# Nanobody variants against the hydrogenase maturation factor HypA

Target, HypA from unclassified Ignavibacteria: MHELSLAQEIISITEQYYSSDNNERVKSIKVKIGKLQNVLPDSLEFCFNALIQNSKMENAKMMIEHVPIKLECKNCGNISEQDGYLFACPKCGCSAITVISGNELTVSEIEFENVSNNKEVLN

Starting nanobody, numbered sequentially along the chain: QWQLVESGGGLVQAGGSLRLSCTASGFTSGLYIAGWYRQTAGNEREWVAFILPDGRTSYADSVKGRFTISRDNAKNTVYLQMNSLKPEDTAVYYCAATDSRTYGLSWGQGTPVTVSS

Predicted complex (target, then binder):
């Protein structure tokens, strides 16, 4: 994933939630990023900060929530969380697994200011 | 591995000028997005200026009209020209940039600037 392109996409998504009220500014954005996206978080934050200057998002903080890789074993049904990219069931050793989380790329929360610190929770 | 090295910091009287330099060394394909941050004791780093690959610049409100960021791509160097310095500009100044091929972020070690009244 190219972090500049990802930052541009996050900005585009956030812009969809702007109201017609020109008095509001974005204070913070929470982004859920699955570990399988292989994002360099410091580079993403740096690119984001550079791109938001002179906009409604000026000085907004991006908060990255990392979503772990979760696997479901097709053999025994065990659900496990993995830190690496080795996909085997830790209970039974089977390699027949389903990836059930780790690919997320979502803007989950946008906090606005100038509107009494209202938050908009996104899904 | 590549690194950024700042230079040009020091002691200056209020109203004076300094030029900071930040040069990339080691293996790099060049600088992509570059910027300057600063930090006072007990506070988080605050953004000062950015320069994009297309030459677009941006500045924090506190430095607009006084500071100018520029770059020399042939030398892999970013500059911060600081004019009309105020005691409030006293901080450790950090350069940051991403590599143009990998977009990996690197920070400099910091160069202290003291503005005396």
């Amino acid at each position: 994933m190219h972090e500049l392109s990802l930052a541009q996409e996050i900005i585009s998504i956030t812009e969809q939630y702007y109201s017609s009220d020109n008095n509001e500014r974005v204070k913070s954005i929470k982004v859920k990023i699955g570990k399988l996206q292989n994002v360099l978080p410091d580079s993403l934050e740096f690119c984001f900060n550079a791109l938001i200057q002179n906009s409604k998002m000026e000085n907004a903080k991006m908060m990255i929530e990392h979503v772990p890789i979760k696997l479901e074993c097709k053999n025994c049904g065990n659900i496990s969380e993995q830190d690496g990219y080795l996909f085997a069931c830790p209970k039974c050793g089977c390699s027949a697994i389903t990836v059930i989380s780790g690919n997320e790329l979502t803007v989950s929360e946008i906090e606005f200011e100038n509107v009494s610190n209202n938050k908009e929770v996104l899904n | 591995q590549w690194q950024l090295v700042e230079s040009g910091g020091g002691l200056v009287q209020a109203g004076g000028s300094l030029r900071l330099s930040c040069t990339a060394s080691g293996f790099t394909s060049g600088l992509y997005i570059a910027g300057w941050y600063r930090q006072t004791a007990g506070n988080e780093r605050e953004w000062v200026a950015f320069i994009l690959p297309d030459g677009r610049t941006s500045y924090a409100d506190s430095v607009k009209g006084r500071f100018t960021i520029s770059r020399d791509n042939a030398k892999n160097t970013v500059y911060l020209q600081m004019n009309s310095l105020k005691p409030e500009d006293t901080a450790v100044y950090y350069c940051a940039a991403t590599d143009s091929r990998t977009y990996g972020l690197s920070w400099g070690q910091g160069t202290p600037v003291t503005v005396s009244s």

All structures and binding outcomes described here were predicted by computation, and none was measured.

## Trial 1: G35Y

G35Y, in the binder's CDR1, brought a large predicted loss. The glycine had lain just within reach of target F46, and the tyrosine variant could not be placed reliably on the target. The absence of a side chain here probably left room for the target's ring.

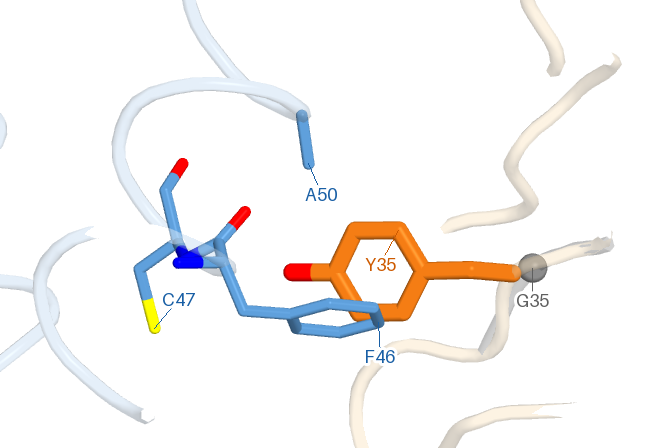
G35Y laid onto the earlier pose near target F46, C47 and A50, with the old residue gray, the new one orange and the target blue. The close-ups each come from a single predicted structure, whose polar contacts are dashed; only those that persist from model to model count as bonds in the text.

## Trial 2: G104Y

G104Y, in CDR3, left the prediction essentially unchanged, so the starting design remained the current lead. Glycine had grazed target L40 and S43, whereas tyrosine rested against L40. The added hydrophobic contact brought no evident benefit.

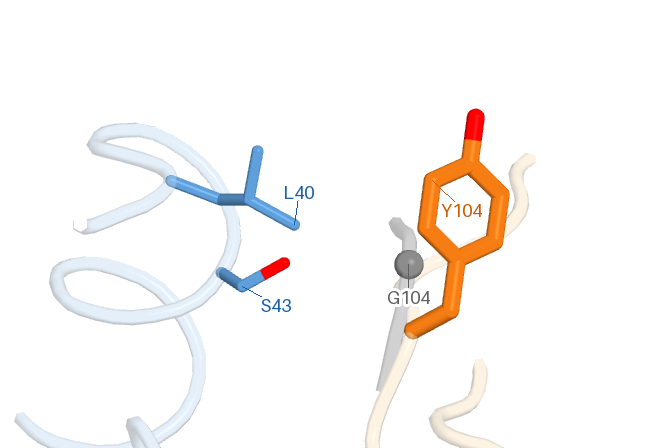
G104Y beside target L40 and S43.

## Trial 3: I33M

The CDR1 mutation I33M gave neither a predicted gain nor a loss and was not kept. Like isoleucine, methionine covered target F46, C47 and A50, suggesting that a flexible nonpolar chain could do the same job. Elsewhere, binder P53 met target L4, while binder Y37 lost its hydrogen bond to target N49.

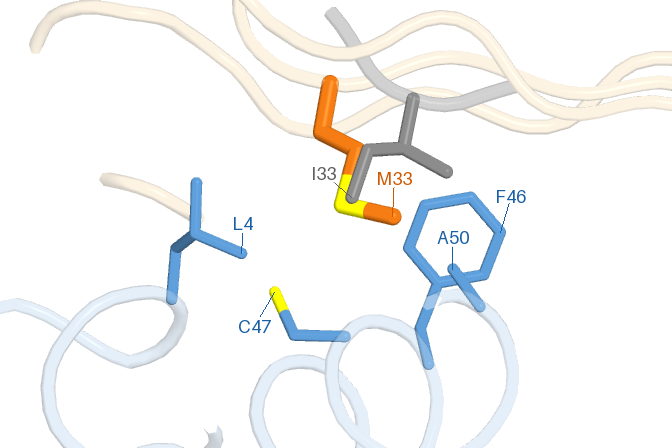
I33M with target L4, F46, C47 and A50.

## Trial 4: L105P

A predicted loss followed L105P in CDR3. Leucine had lain against target D42, S43 and F46 and made a backbone hydrogen bond to S43. The variant yielded no dependable complex. Proline lacks an amide hydrogen and restricts the backbone, so it may have disturbed both the bond and the packing.

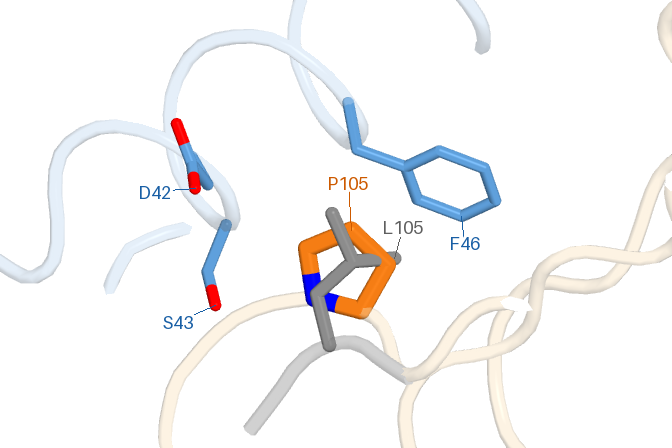
L105P laid onto the earlier pose, with target D42, S43 and F46.

## Trial 5: I33F

I33F, in CDR1, produced a predicted loss. Isoleucine's fit against target F46, C47 and A50 gave way to an uncertain binding mode. Since methionine had been tolerated, the likely difficulty was the width and rigidity of the ring.

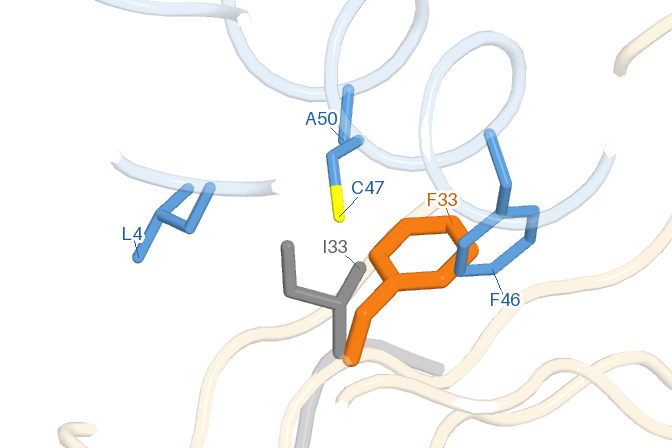
I33F superimposed on the earlier pose, with target L4, F46, C47 and A50.

## Trial 6: G104S

With G104S in CDR3, predicted binding stayed about level, and the current lead stood. Serine only brushed target S43, and the hydrogen bond from binder Y37 to target N49 disappeared. Position 104 had now accepted both a small polar residue and an aromatic one, as might be expected at the rim of an interface.

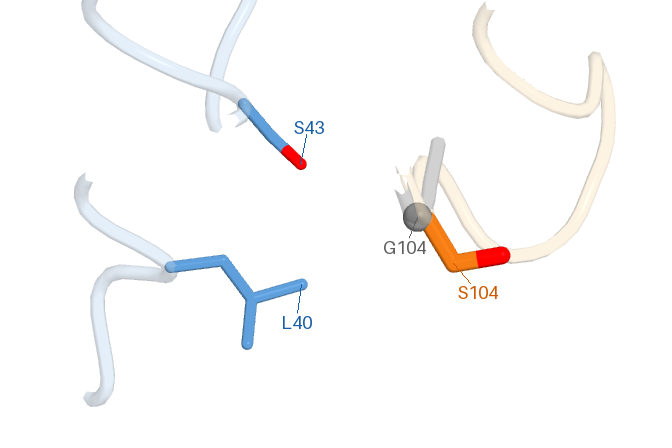
G104S near target L40 and S43.

## Trial 7: F50H

The CDR2 mutation F50H caused a large predicted loss. Phenylalanine had spanned target F46, N49, A50 and Q53, and no trustworthy arrangement emerged with histidine. Its smaller, more polar ring was probably a poor cover for this stretch at the end of a target helix.

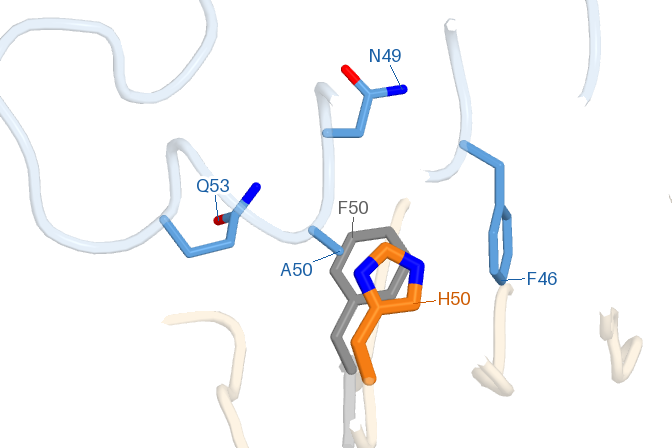
F50H with target F46, N49, A50 and Q53.

## Trial 8: G104F+L105H

Together, G104F+L105H in CDR3 gave a large predicted loss. The glycine had scarcely met the target, while the leucine had engaged target D42, S43 and F46. The new contacts could not be assigned. The earlier tolerance of tyrosine at 104 made L105H the likelier cause, although the trial did not separate the two.

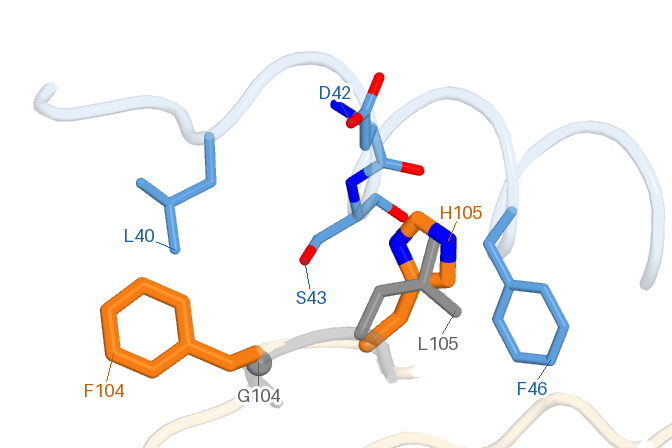
G104F+L105H with target L40, D42, S43 and F46.

## Trial 9: F50N+A96I

Combining F50N in CDR2 with A96I in CDR3 led to a large predicted loss. Both original residues had touched target F46, with the phenylalanine also reaching N49, A50 and Q53. The variant had no well-defined placement. Asparagine may have removed needed nonpolar surface, isoleucine may have crowded the target ring, or both.

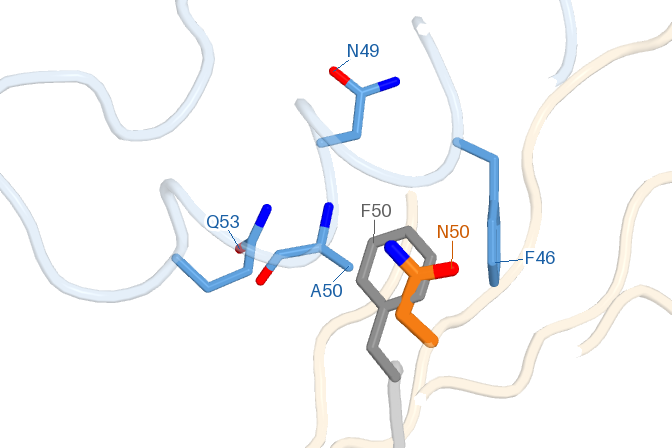
F50N beside target F46, N49, A50 and Q53.

## Trial 10: I33V+S58E

I33V+S58E, in CDR1 and CDR2, registered a predicted loss. Binder I33 had contacted target F46, C47 and A50, and binder S58 had met target Q53. Valine shortened a hydrophobic side chain and glutamate added length and charge, but the modelled complex was too uncertain to show which mattered.

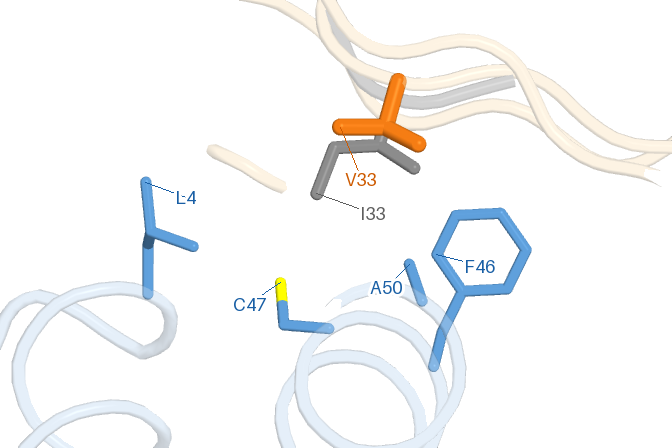
I33V laid onto the earlier pose, with target L4, F46, C47 and A50.

## Trial 11: Y103D

Y103D, in CDR3, delivered a large predicted gain, and the variant became the current lead. Tyrosine had offered only a backbone hydrogen bond to target S43. Aspartate kept that bond, settled against target E3 and formed hydrogen bonds to the backbone of E3 and L4.

These target residues begin a helix, where amide groups lack their usual partners and a carboxylate can cap them. Such capping plausibly outweighed repulsion from the nearby side chain of target E3.

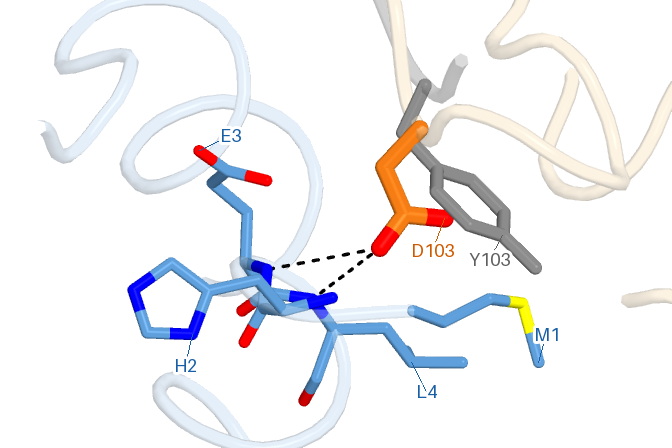
Y103D with target M1, H2, E3 and L4.

## Trial 12: L105T

Added to the current lead, L105T resulted in a predicted loss. Threonine still touched target S43 and F46, but gave up leucine's contact with D42 and the backbone hydrogen bond to S43. The short, branched side chain apparently seated CDR3 less well.

Among other shifts, binder I33 exchanged target C47 for L51, and binder W47 lost a hydrogen bond to target N59. New contacts from binder D103 to target L4 and S5 did not compensate.

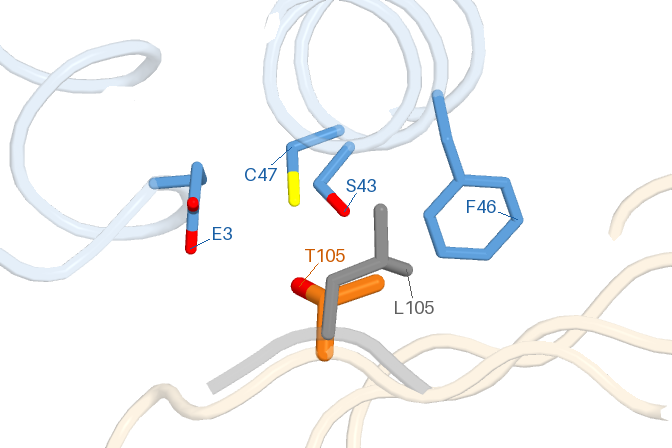
L105T with the old binder laid onto the new pose, near target E3, S43, F46 and C47.

## Trial 13: A34Y+A96Y

A large predicted loss came with A34Y+A96Y, in CDR1 and CDR3. Binder A96 had sat against target F46, and binder A34 had just reached it. No reliable complex was obtained with the tyrosines, one or both of which probably disrupted the space that received the target ring.

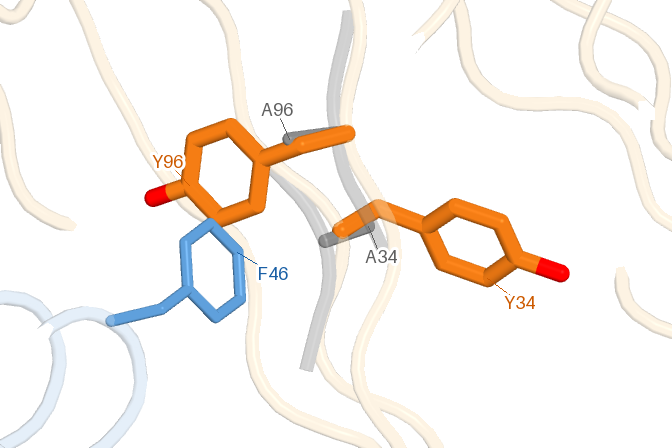
A34Y+A96Y superimposed on the earlier pose, with target F46.

## Trial 14: L52Y+A97Y

For L52Y+A97Y, in CDR2 and CDR3, the predicted loss was large. Binder L52 had rested on target A50, while binder A97 had only skimmed target F46. The variant's position was unresolved. Extra bulk could have strained the interface or the nanobody's own fold, and neither mutation could be singled out.

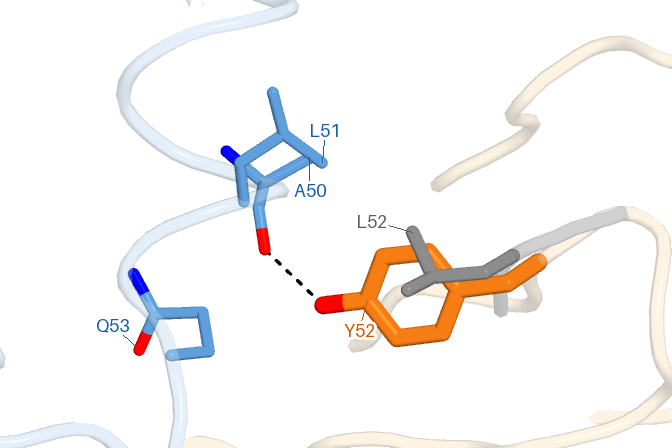
L52Y near target A50, L51 and Q53.

## Trial 15: Y32G

The CDR1 mutation Y32G gave a predicted gain and joined Y103D in the current lead. Tyrosine had leaned on target L4, whereas glycine made no lasting contact, and binder Y37 lost its hydrogen bond to target N49. These losses did not explain the gain. Binder D103 now also reached target M1 and the backbone of H2, so removing the ring may have eased its approach to the target's N-terminus.

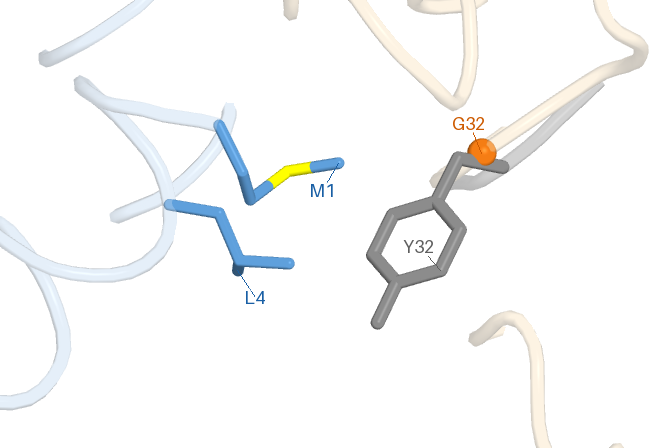
Y32G beside target M1 and L4.

## Trial 16: D103I

D103I, in CDR3, incurred a large predicted loss. Aspartate had touched target M1 and E3, hydrogen-bonded to the backbone of H2, E3 and L4, and made a backbone bond to S43. Isoleucine instead lay against target L40. Hydrogen bonds from binder L105 to target S43 and from binder W47 to target N59 also vanished. A nonpolar side chain cannot cap a helix, so the result supported the proposed role of the carboxylate.

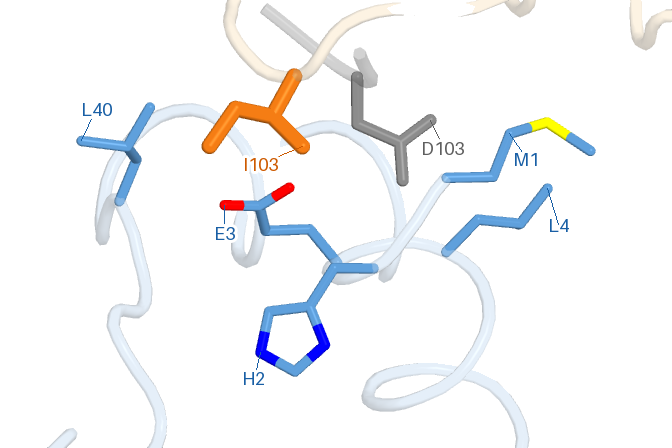
D103I with target M1, H2, E3, L4 and L40.

## Trial 17: L105P

L105P, now in a binder carrying Y32G+Y103D, gave a large predicted loss. Leucine's packing against target D42, S43 and F46 and its backbone bond to S43 were replaced by no clear binding mode. The gains elsewhere evidently could not make up for proline here.

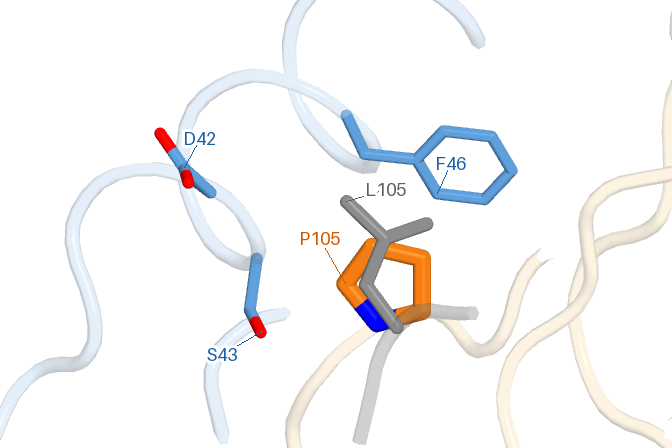
L105P beside target D42, S43 and F46.

## Trial 18: D103Y+L105P

The CDR3 pair D103Y+L105P showed a large predicted loss. Aspartate had held the target's N-terminal backbone, leucine had covered target D42, S43 and F46, and the variant could not be positioned with confidence. Earlier single mutations had favored both aspartate over tyrosine and leucine over proline, so each change probably contributed.

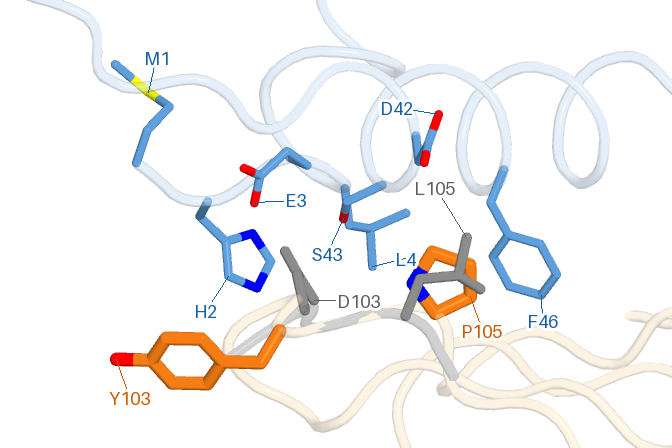
D103Y+L105P with target M1 through L4, D42, S43 and F46.

## Trial 19: L31I+G104R

L31I+G104R, in CDR1 and CDR3, produced a predicted gain, and both mutations were kept. Binder position 31 made no persistent target contact before or after. Glycine at 104 had grazed target S43, and arginine only lightly met L40 and S43.

Elsewhere, binder D103 gained packing against target L4, binder D61 no longer lay near the like-charged target E58, and binder W47 lost its hydrogen bond to target N59. The contacts offered no clear explanation, and neither mutation could be credited alone.

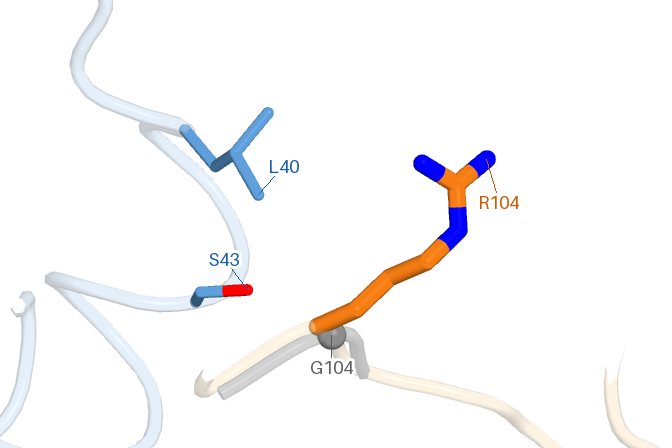
G104R near target L40 and S43.

## The design with L31I+Y32G+Y103D+G104R

The best design overall carried L31I+Y32G+Y103D+G104R. It showed a large predicted gain over the start, and its interface was modelled with confidence.

Final sequence: QWQLVESGGGLVQAGGSLRLSCTASGFTSGIGIAGWYRQTAGNEREWVAFILPDGRTSYADSVKGRFTISRDNAKNTVYLQMNSLKPEDTAVYYCAATDSRTDRLSWGQGTPVTVSS

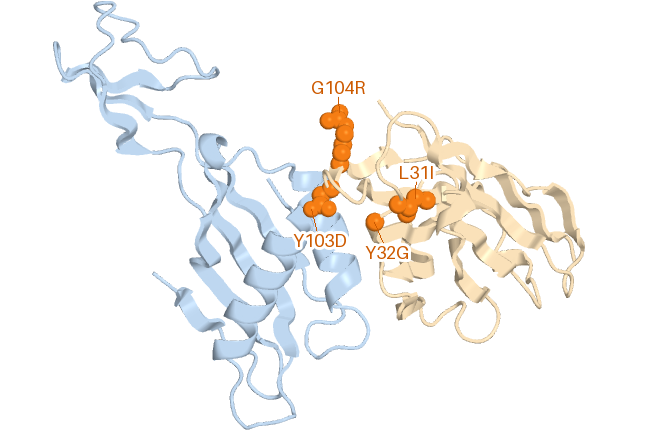
The final complex, with the target pale blue, the binder pale orange and the side chains that differ from the start as orange spheres.

## What the predictions favored

The predictions favored a close nonpolar fit around target F46 and A50, supplied by binder I33, Y37, F50, L52, A96, T98 and L105, with binder W47 and S58 meeting target Q53 alongside. On the binder, position 33 suited isoleucine or methionine, position 50 phenylalanine, and position 105 leucine with its backbone bonded to target S43. The clearest gain came from aspartate at binder position 103, where it could bond to the backbone at the start of the target's N-terminal helix. Glycine was preferred to tyrosine at binder position 32, while position 104 tolerated varied side chains.

The binder residues to avoid were phenylalanine at 33, tyrosine at 35, histidine at 50, tyrosine or isoleucine at 103, and proline or threonine at 105. The predictions also argued against extra bulk at binder positions 34, 52, 96 and 97, although that evidence came only from paired mutations.